# Side-chain changes in a nanobody against a DUF1858 domain-containing protein

The target was a DUF1858 domain-containing protein.

Target sequence: MKEVDLKKSVHDLTETYPELIGILKELGFLGVANGVMRNTVGRVTTIPQGAQKMGKDLGEVIKILEASGFQIKP

Starting nanobody, numbered sequentially along the chain: QVQLVESGGGLVQAGGSLRLSCAASGSTSGIDAMGWYRQAPGKQRELVAAISDAGNTYYADSVKGRFTISRGNAKNTVYLQMNSLSVEDTAVYYCAAVRITYDSGGRTIVEKLYWGQGTQVTVSS

Predicted structure:
């Protein structure tokens, strides 16, 4: 029932699923734990875009999200 | 070190238009997003519009359809086109920039938020 739409902003996803804040922080997403940054850059950044900027493989990010109980909508 | 210089504020009649500009200078590589906040007297500063380095945009509900954020060719200048202005848009408008820095291994993350000096926008009835 929990779904991560990869086209949604980090802000919208973490508002819907607050537990994503901790998961994304452990994945190295900068600013997700900072409310001001979530409300600014997070509104204009998606998970694939953040992964690309960090040099992380999106497939690995998806595996971790799935292991945490999320279904991924590409 | 990033410096933000705003311009374009002023007095305008309701229904009118203004275009704000913000130029970033200094160490501008790594700016992930730029945007505009506003603060009316006695109110908290609120995000009005933002644009990422990839071109994604955000608008507050109160300005959707009236305001347009855009970026200049060099990606270190942003504009806010404000149309159909009303007295509720009266505020000091601040340019903001977010710079995110990663170390050479992509592991250490430094977040920095920069602010301009503000430019007054006053909408008369």
């Amino acid at each position: 029932m929990k779904e991560v739409d990869l086209k949604k902003s980090v802000h919208d996803l973490t508002e819907t699923y607050p537990e994503l804040i901790g998961i994304l922080k452990e994945l190295g997403f900068l600013g997700v734990a900072n409310g001001v940054m979530r409300n600014t850059v997070g509104r204009v950044t998606t998970i694939p875009q953040g992964a690309q900027k960090m040099g992380k493989d999106l497939g690995e990010v998806i595996k971790i999200l799935e292991a945490s109980g999320f279904q991924i909508k590409p | 070190q990033v410096q933000l210089v705003e311009s374009g504020g002023g007095l305008v009649q309701a229904g009118g238009s203004l275009r704000l500009s913000c130029a970033a200078s200094g160490s501008t590589s790594g700016i992930d997003a730029m945007g505009w906040y506003r603060q009316a007297p006695g109110k908290q500063r609120e995000l009005v519009a933002a644009i990422s380095d990839a071109g994604n945009t955000y608008y507050a509900d109160s300005v959707k359809g009236r305001f347009t954020i855009s970026r200049g060719n060099a990606k270190n200048t942003v504009y806010l086109q404000m149309n159909s202005l009303s007295v509720e848009d009266t505020a000091v408008y601040y340019c903001a920039a977010v710079r995110i820095t990663y170390d050479s291994g992509g592991r250490t993350i430094v977040e920095k938020l920069y602010w301009g000096q503000g430019t007054q926008v006053t909408v008369s009835s």

All structures and binding effects described here were predicted by computation, and none was measured.

## 1. T108->P

In the starting design, which served as the first reference, T108 of CDR3 made no steady contact with the target. With T108->P the modelled interface improved, and this mutant became the reference. Proline packed against target M54, while binder Y102 lost that contact and binder D53 and E111 lost polar links to the target. The rigid ring may have steadied the loop against a nonpolar surface.

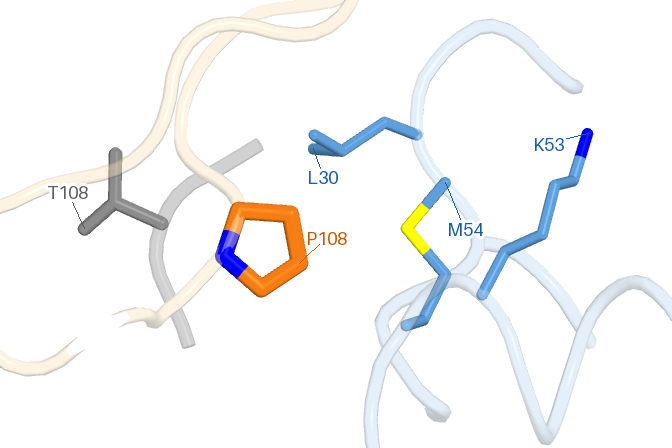
T108->P near target L30, K53 and M54, with the old binder laid onto the new pose (old side chain gray, new side chain orange, target residues blue). In every panel, a dashed line is a polar contact in that particular model; the text goes by what most predictions agree on, which may be fewer bonds.

## 2. S52->F

S52 in CDR2 rested against target V44. After S52->F the modelled interface deteriorated sharply. No reliable binding pose emerged, possibly because the ring could not fit where serine had sat.

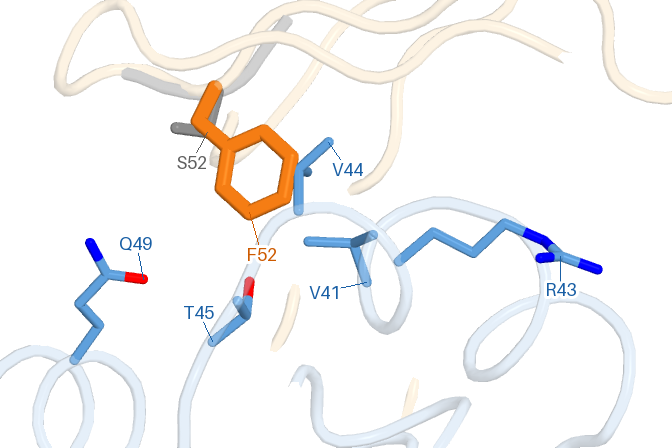
S52->F laid onto the earlier design's pose, near target V41, V44 and T45.

## 3. I100->V

The change I100->V shortened a CDR3 residue that only grazed target K53 and M54. The modelled interface deteriorated. Valine brushed target L30 instead, and although the polar links of binder D53 and E111 returned, binder A33 lost its packing on target V41. That packing may have mattered more than the recovered bonds.

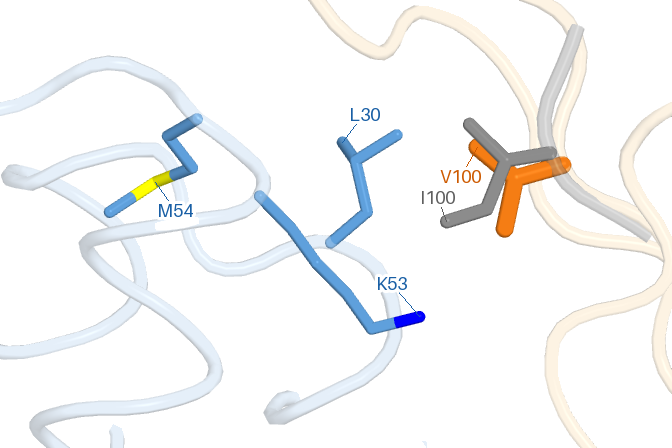
I100->V with target L30, K53 and M54.

## 4. E111->D

E111 in CDR3 lay against target L30 and M37. E111->D left the modelled interface essentially unchanged, and the reference was retained. Aspartate kept both contacts and hydrogen-bonded to the backbone of target G31, while binder L113 reached target M37. These additions apparently offered little net benefit.

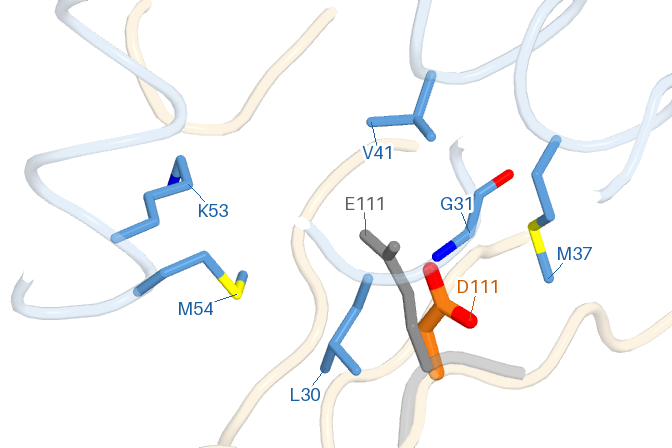
E111->D with target L30, G31 and M37.

## 5. D32->E

D32 in CDR1 packed against target K53 and formed a salt bridge with it. When D32->E lengthened the side chain, the modelled interface deteriorated. Glutamate preserved both interactions, but binder V98 lost contact with target V41, despite gains elsewhere. Accommodating the longer acid may have shifted the nearby packing.

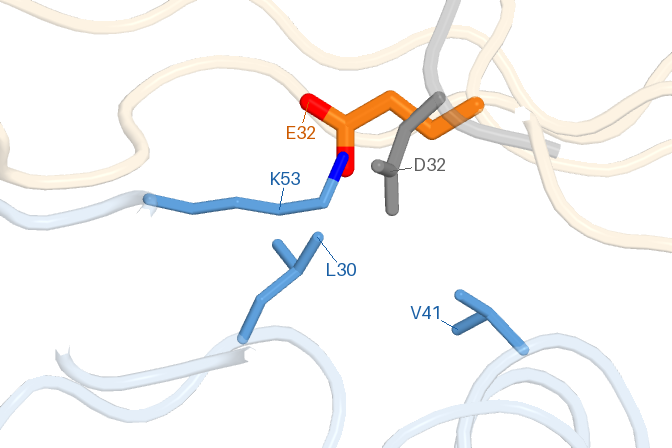
D32->E with target L30, V41 and K53.

## 6. S52->M

S52->M replaced the serine beside target V44 with a long, flexible side chain. The modelled interface deteriorated severely, and the mutant could not be placed with confidence. Together with the phenylalanine result, this suggested too little room for a large residue, whether rigid or flexible.

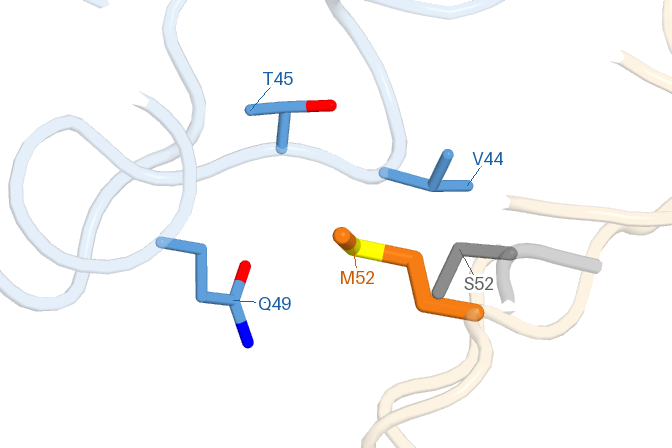
S52->M with target V44, T45 and Q49.

## 7. E111->Q

The change E111->Q exchanged the acid lying on target L30 and M37 for an amide of similar size. The modelled interface improved, making this mutant the new reference. Glutamine held the same contacts, and binder D53 regained its salt bridge with target K53. A neutral group was probably easier to bury against these nonpolar residues than either acid.

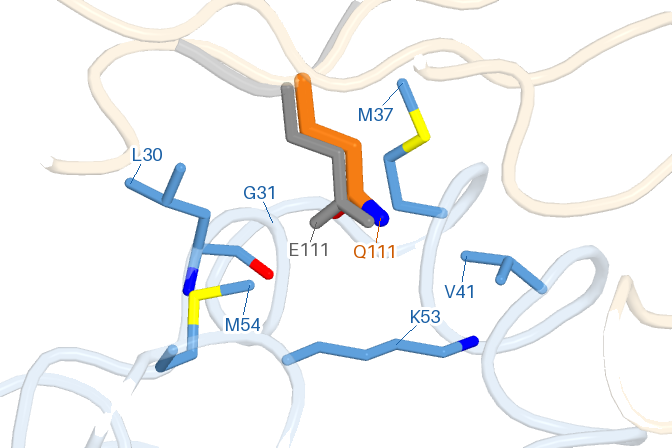
E111->Q with target L30, G31 and M37.

## 8. N56->V

N56 in CDR2 touched target V44 and hydrogen-bonded to target Q49. Under N56->V the modelled interface deteriorated greatly. Valine still met target V44, but its side chain could not form the hydrogen bond, whose loss was the likely cause.

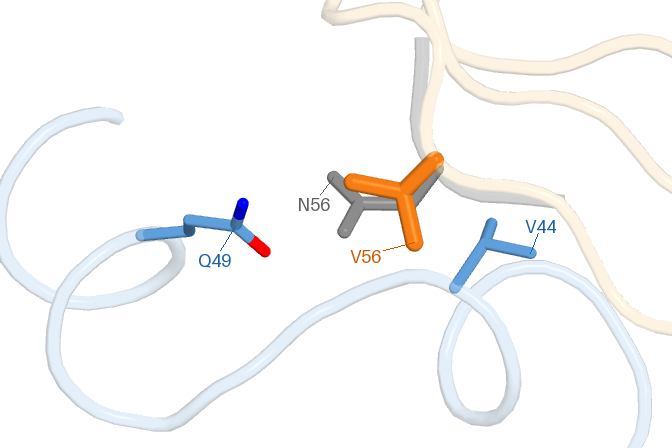
N56->V with target V44 and Q49.

## 9. Q111->A

Q111->A trimmed the glutamine contacting target L30 and M37 to a methyl group. The modelled interface held about level, and glutamine stayed in the reference. Alanine kept both contacts; binder L113 and W115 gained packing on target V36, while binder V98 lost target M37. This suggested that glutamine's advantage had come from removing the charge rather than from the amide itself.

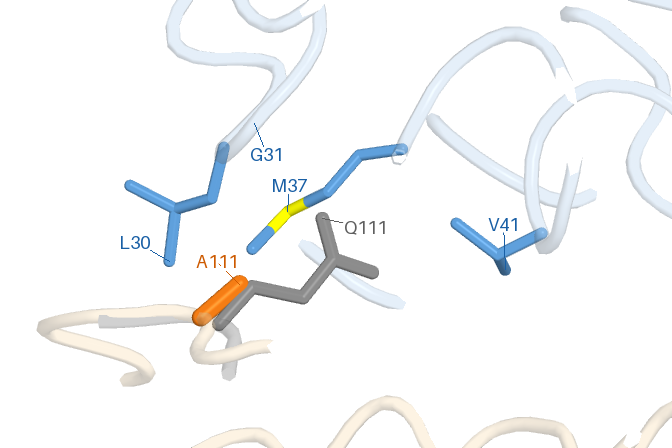
Q111->A with target L30, G31, M37 and V41.

## 10. D32->T

D32->T put a small, neutral residue in place of the aspartate paired with target K53. The modelled interface deteriorated. Threonine only skimmed target V41 and K53, so the lost salt bridge and packing probably accounted for the result.

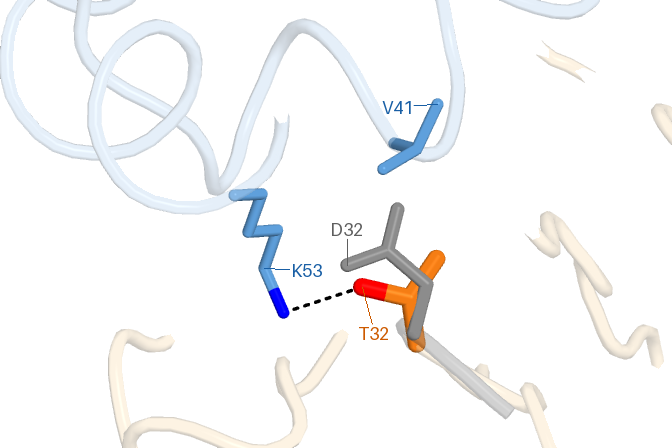
D32->T with target V41 and K53.

## 11. D32->Y

In D32->Y, the same partner of target K53 became aromatic. Here too the modelled interface deteriorated. Tyrosine lay against target V41 and K53, but the salt bridge was gone and binder V98 no longer packed on target M37. Extra bulk seemed a poor substitute for charge pairing.

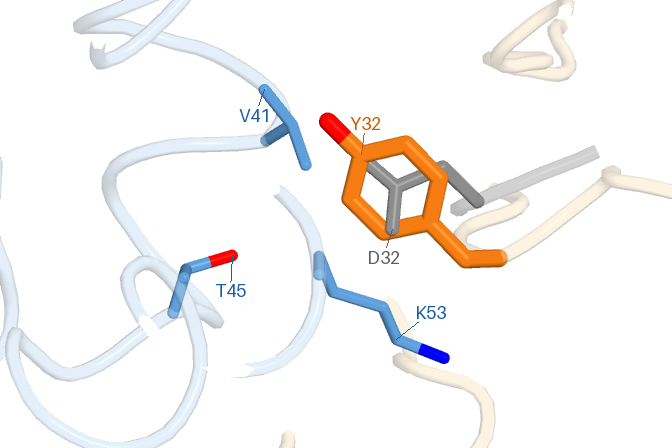
D32->Y with target V41, T45 and K53.

## 12. I109->Y

I109 in CDR3 made only glancing contact with target L30. The modelled interface improved with I109->Y, and the change was carried into the reference. Tyrosine touched target L30 just as lightly, so the contacts did not explain the gain.

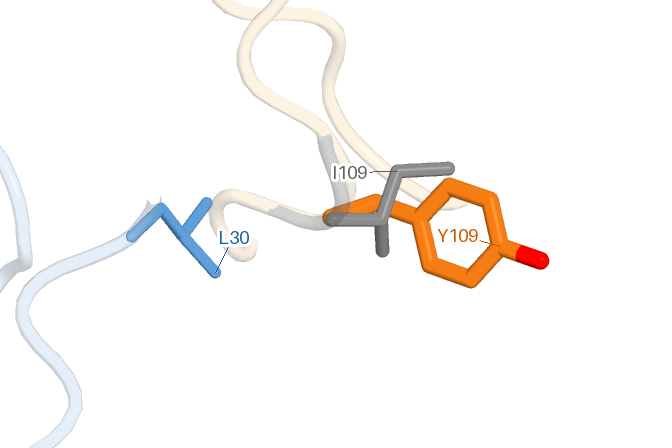
I109->Y with target L30.

## 13. A54->F

A54 in CDR2 scarcely reached target Q49. After A54->F the modelled interface was much the same, and the change was not kept. Phenylalanine spread over target Q49, Q52 and K53, and binder S52 and N56 gained hydrogen bonds to the backbone of target V44. The site apparently had room for a ring, although the added contacts brought no clear predicted advantage.

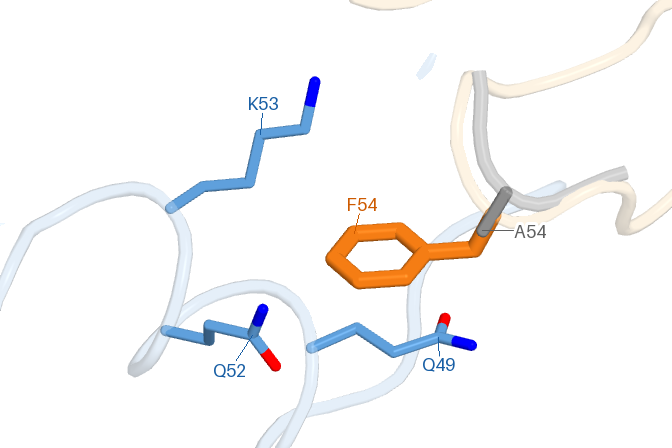
A54->F with target Q49, Q52 and K53.

## 14. D32->E

D32, still packed against and salt-bridged to target K53, underwent D32->E in a reference now containing Q111 and Y109. Once more the modelled interface deteriorated. Glutamate kept the bridge but moved its packing to target V41, and binder framework residue Y37 lost its hydrogen bond to target T40. Length therefore appeared to matter as well as charge.

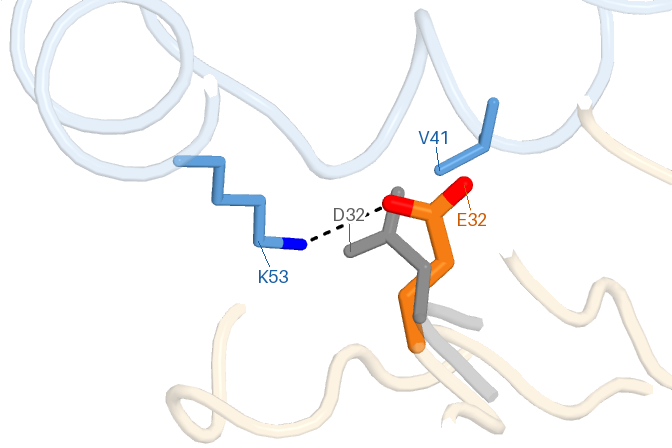
D32->E with target V41 and K53.

## 15. A33->D

A33 in CDR1 sat against target V41. With A33->D the modelled interface deteriorated markedly. Aspartate gave up that packing and formed a salt bridge with target K53, while binder D53 lost its own. The new acid probably competed for the lysine at the cost of a useful nonpolar contact.

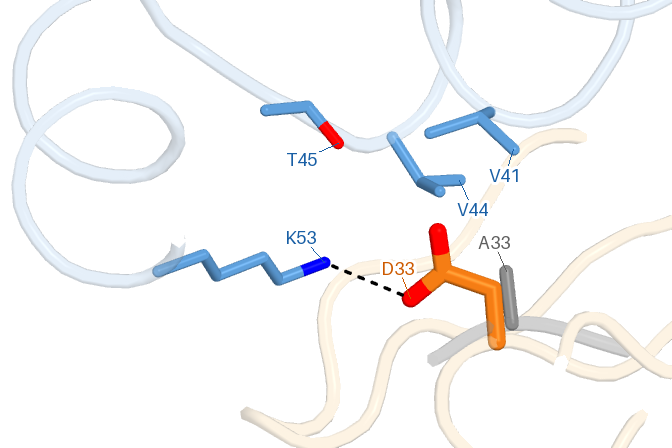
A33->D with target V41, V44, T45 and K53.

## 16. K112->A

K112->A removed a long, charged CDR3 side chain that had only brushed target M37. The modelled interface deteriorated steeply, leaving no dependable pose. So slight a contact did not explain the loss, although the lysine may have supported the loop's shape.

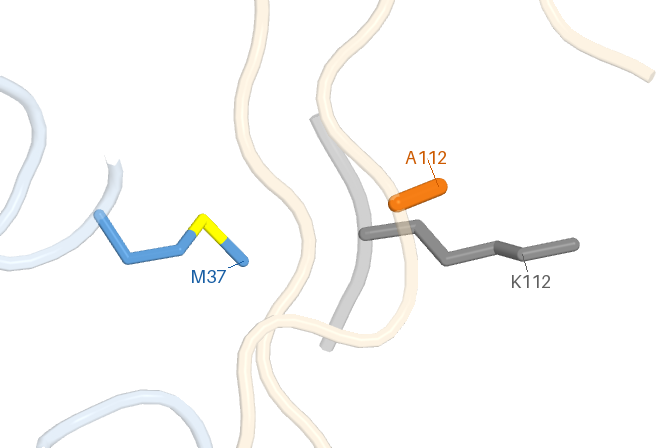
K112->A laid onto the earlier design's pose, near target M37.

## The best design and what the predictions favored

The best design came from mutant 12 and combined T108->P, E111->Q and I109->Y. Its modelled interface was greatly improved over the start and was predicted with confidence.

Final sequence: QVQLVESGGGLVQAGGSLRLSCAASGSTSGIDAMGWYRQAPGKQRELVAAISDAGNTYYADSVKGRFTISRGNAKNTVYLQMNSLSVEDTAVYYCAAVRITYDSGGRPYVQKLYWGQGTQVTVSS

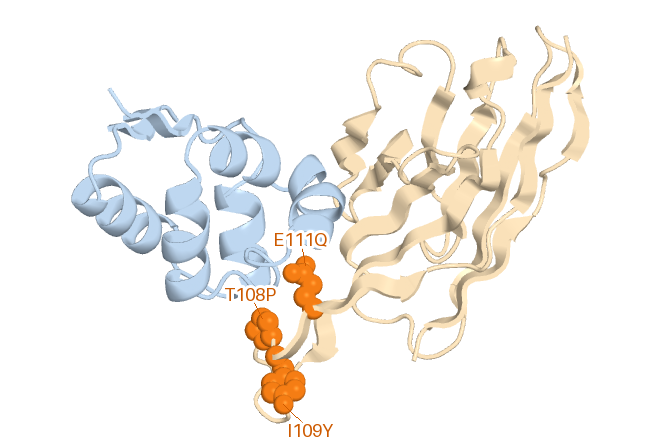
The whole final complex, with the target pale blue, the binder pale orange and the side chains changed by T108->P, E111->Q and I109->Y as orange spheres.

The predictions favored uncharged side chains against the target's nonpolar surface: binder A33 on target V41, binder V98 on target M37 and V41, binder P108 on target M54, and glutamine or alanine at binder position 111 on target L30 and M37. Binder L113 covered target V36, while binder L47 and Y58 lay against target R43. The favored polar contacts were salt bridges from binder D32 and D53 to target K53, and hydrogen bonds from binder N56 to target Q49 and from binder Y37 to target T40.

Within the binder, the predictions also favored the small serine at 52, tyrosine at 109 and lysine at 112, the last two despite little direct contact. They weighed against bulk at 52, an acid at 33 or 111, valine at 56 or 100, and a longer or uncharged replacement for aspartate at 32.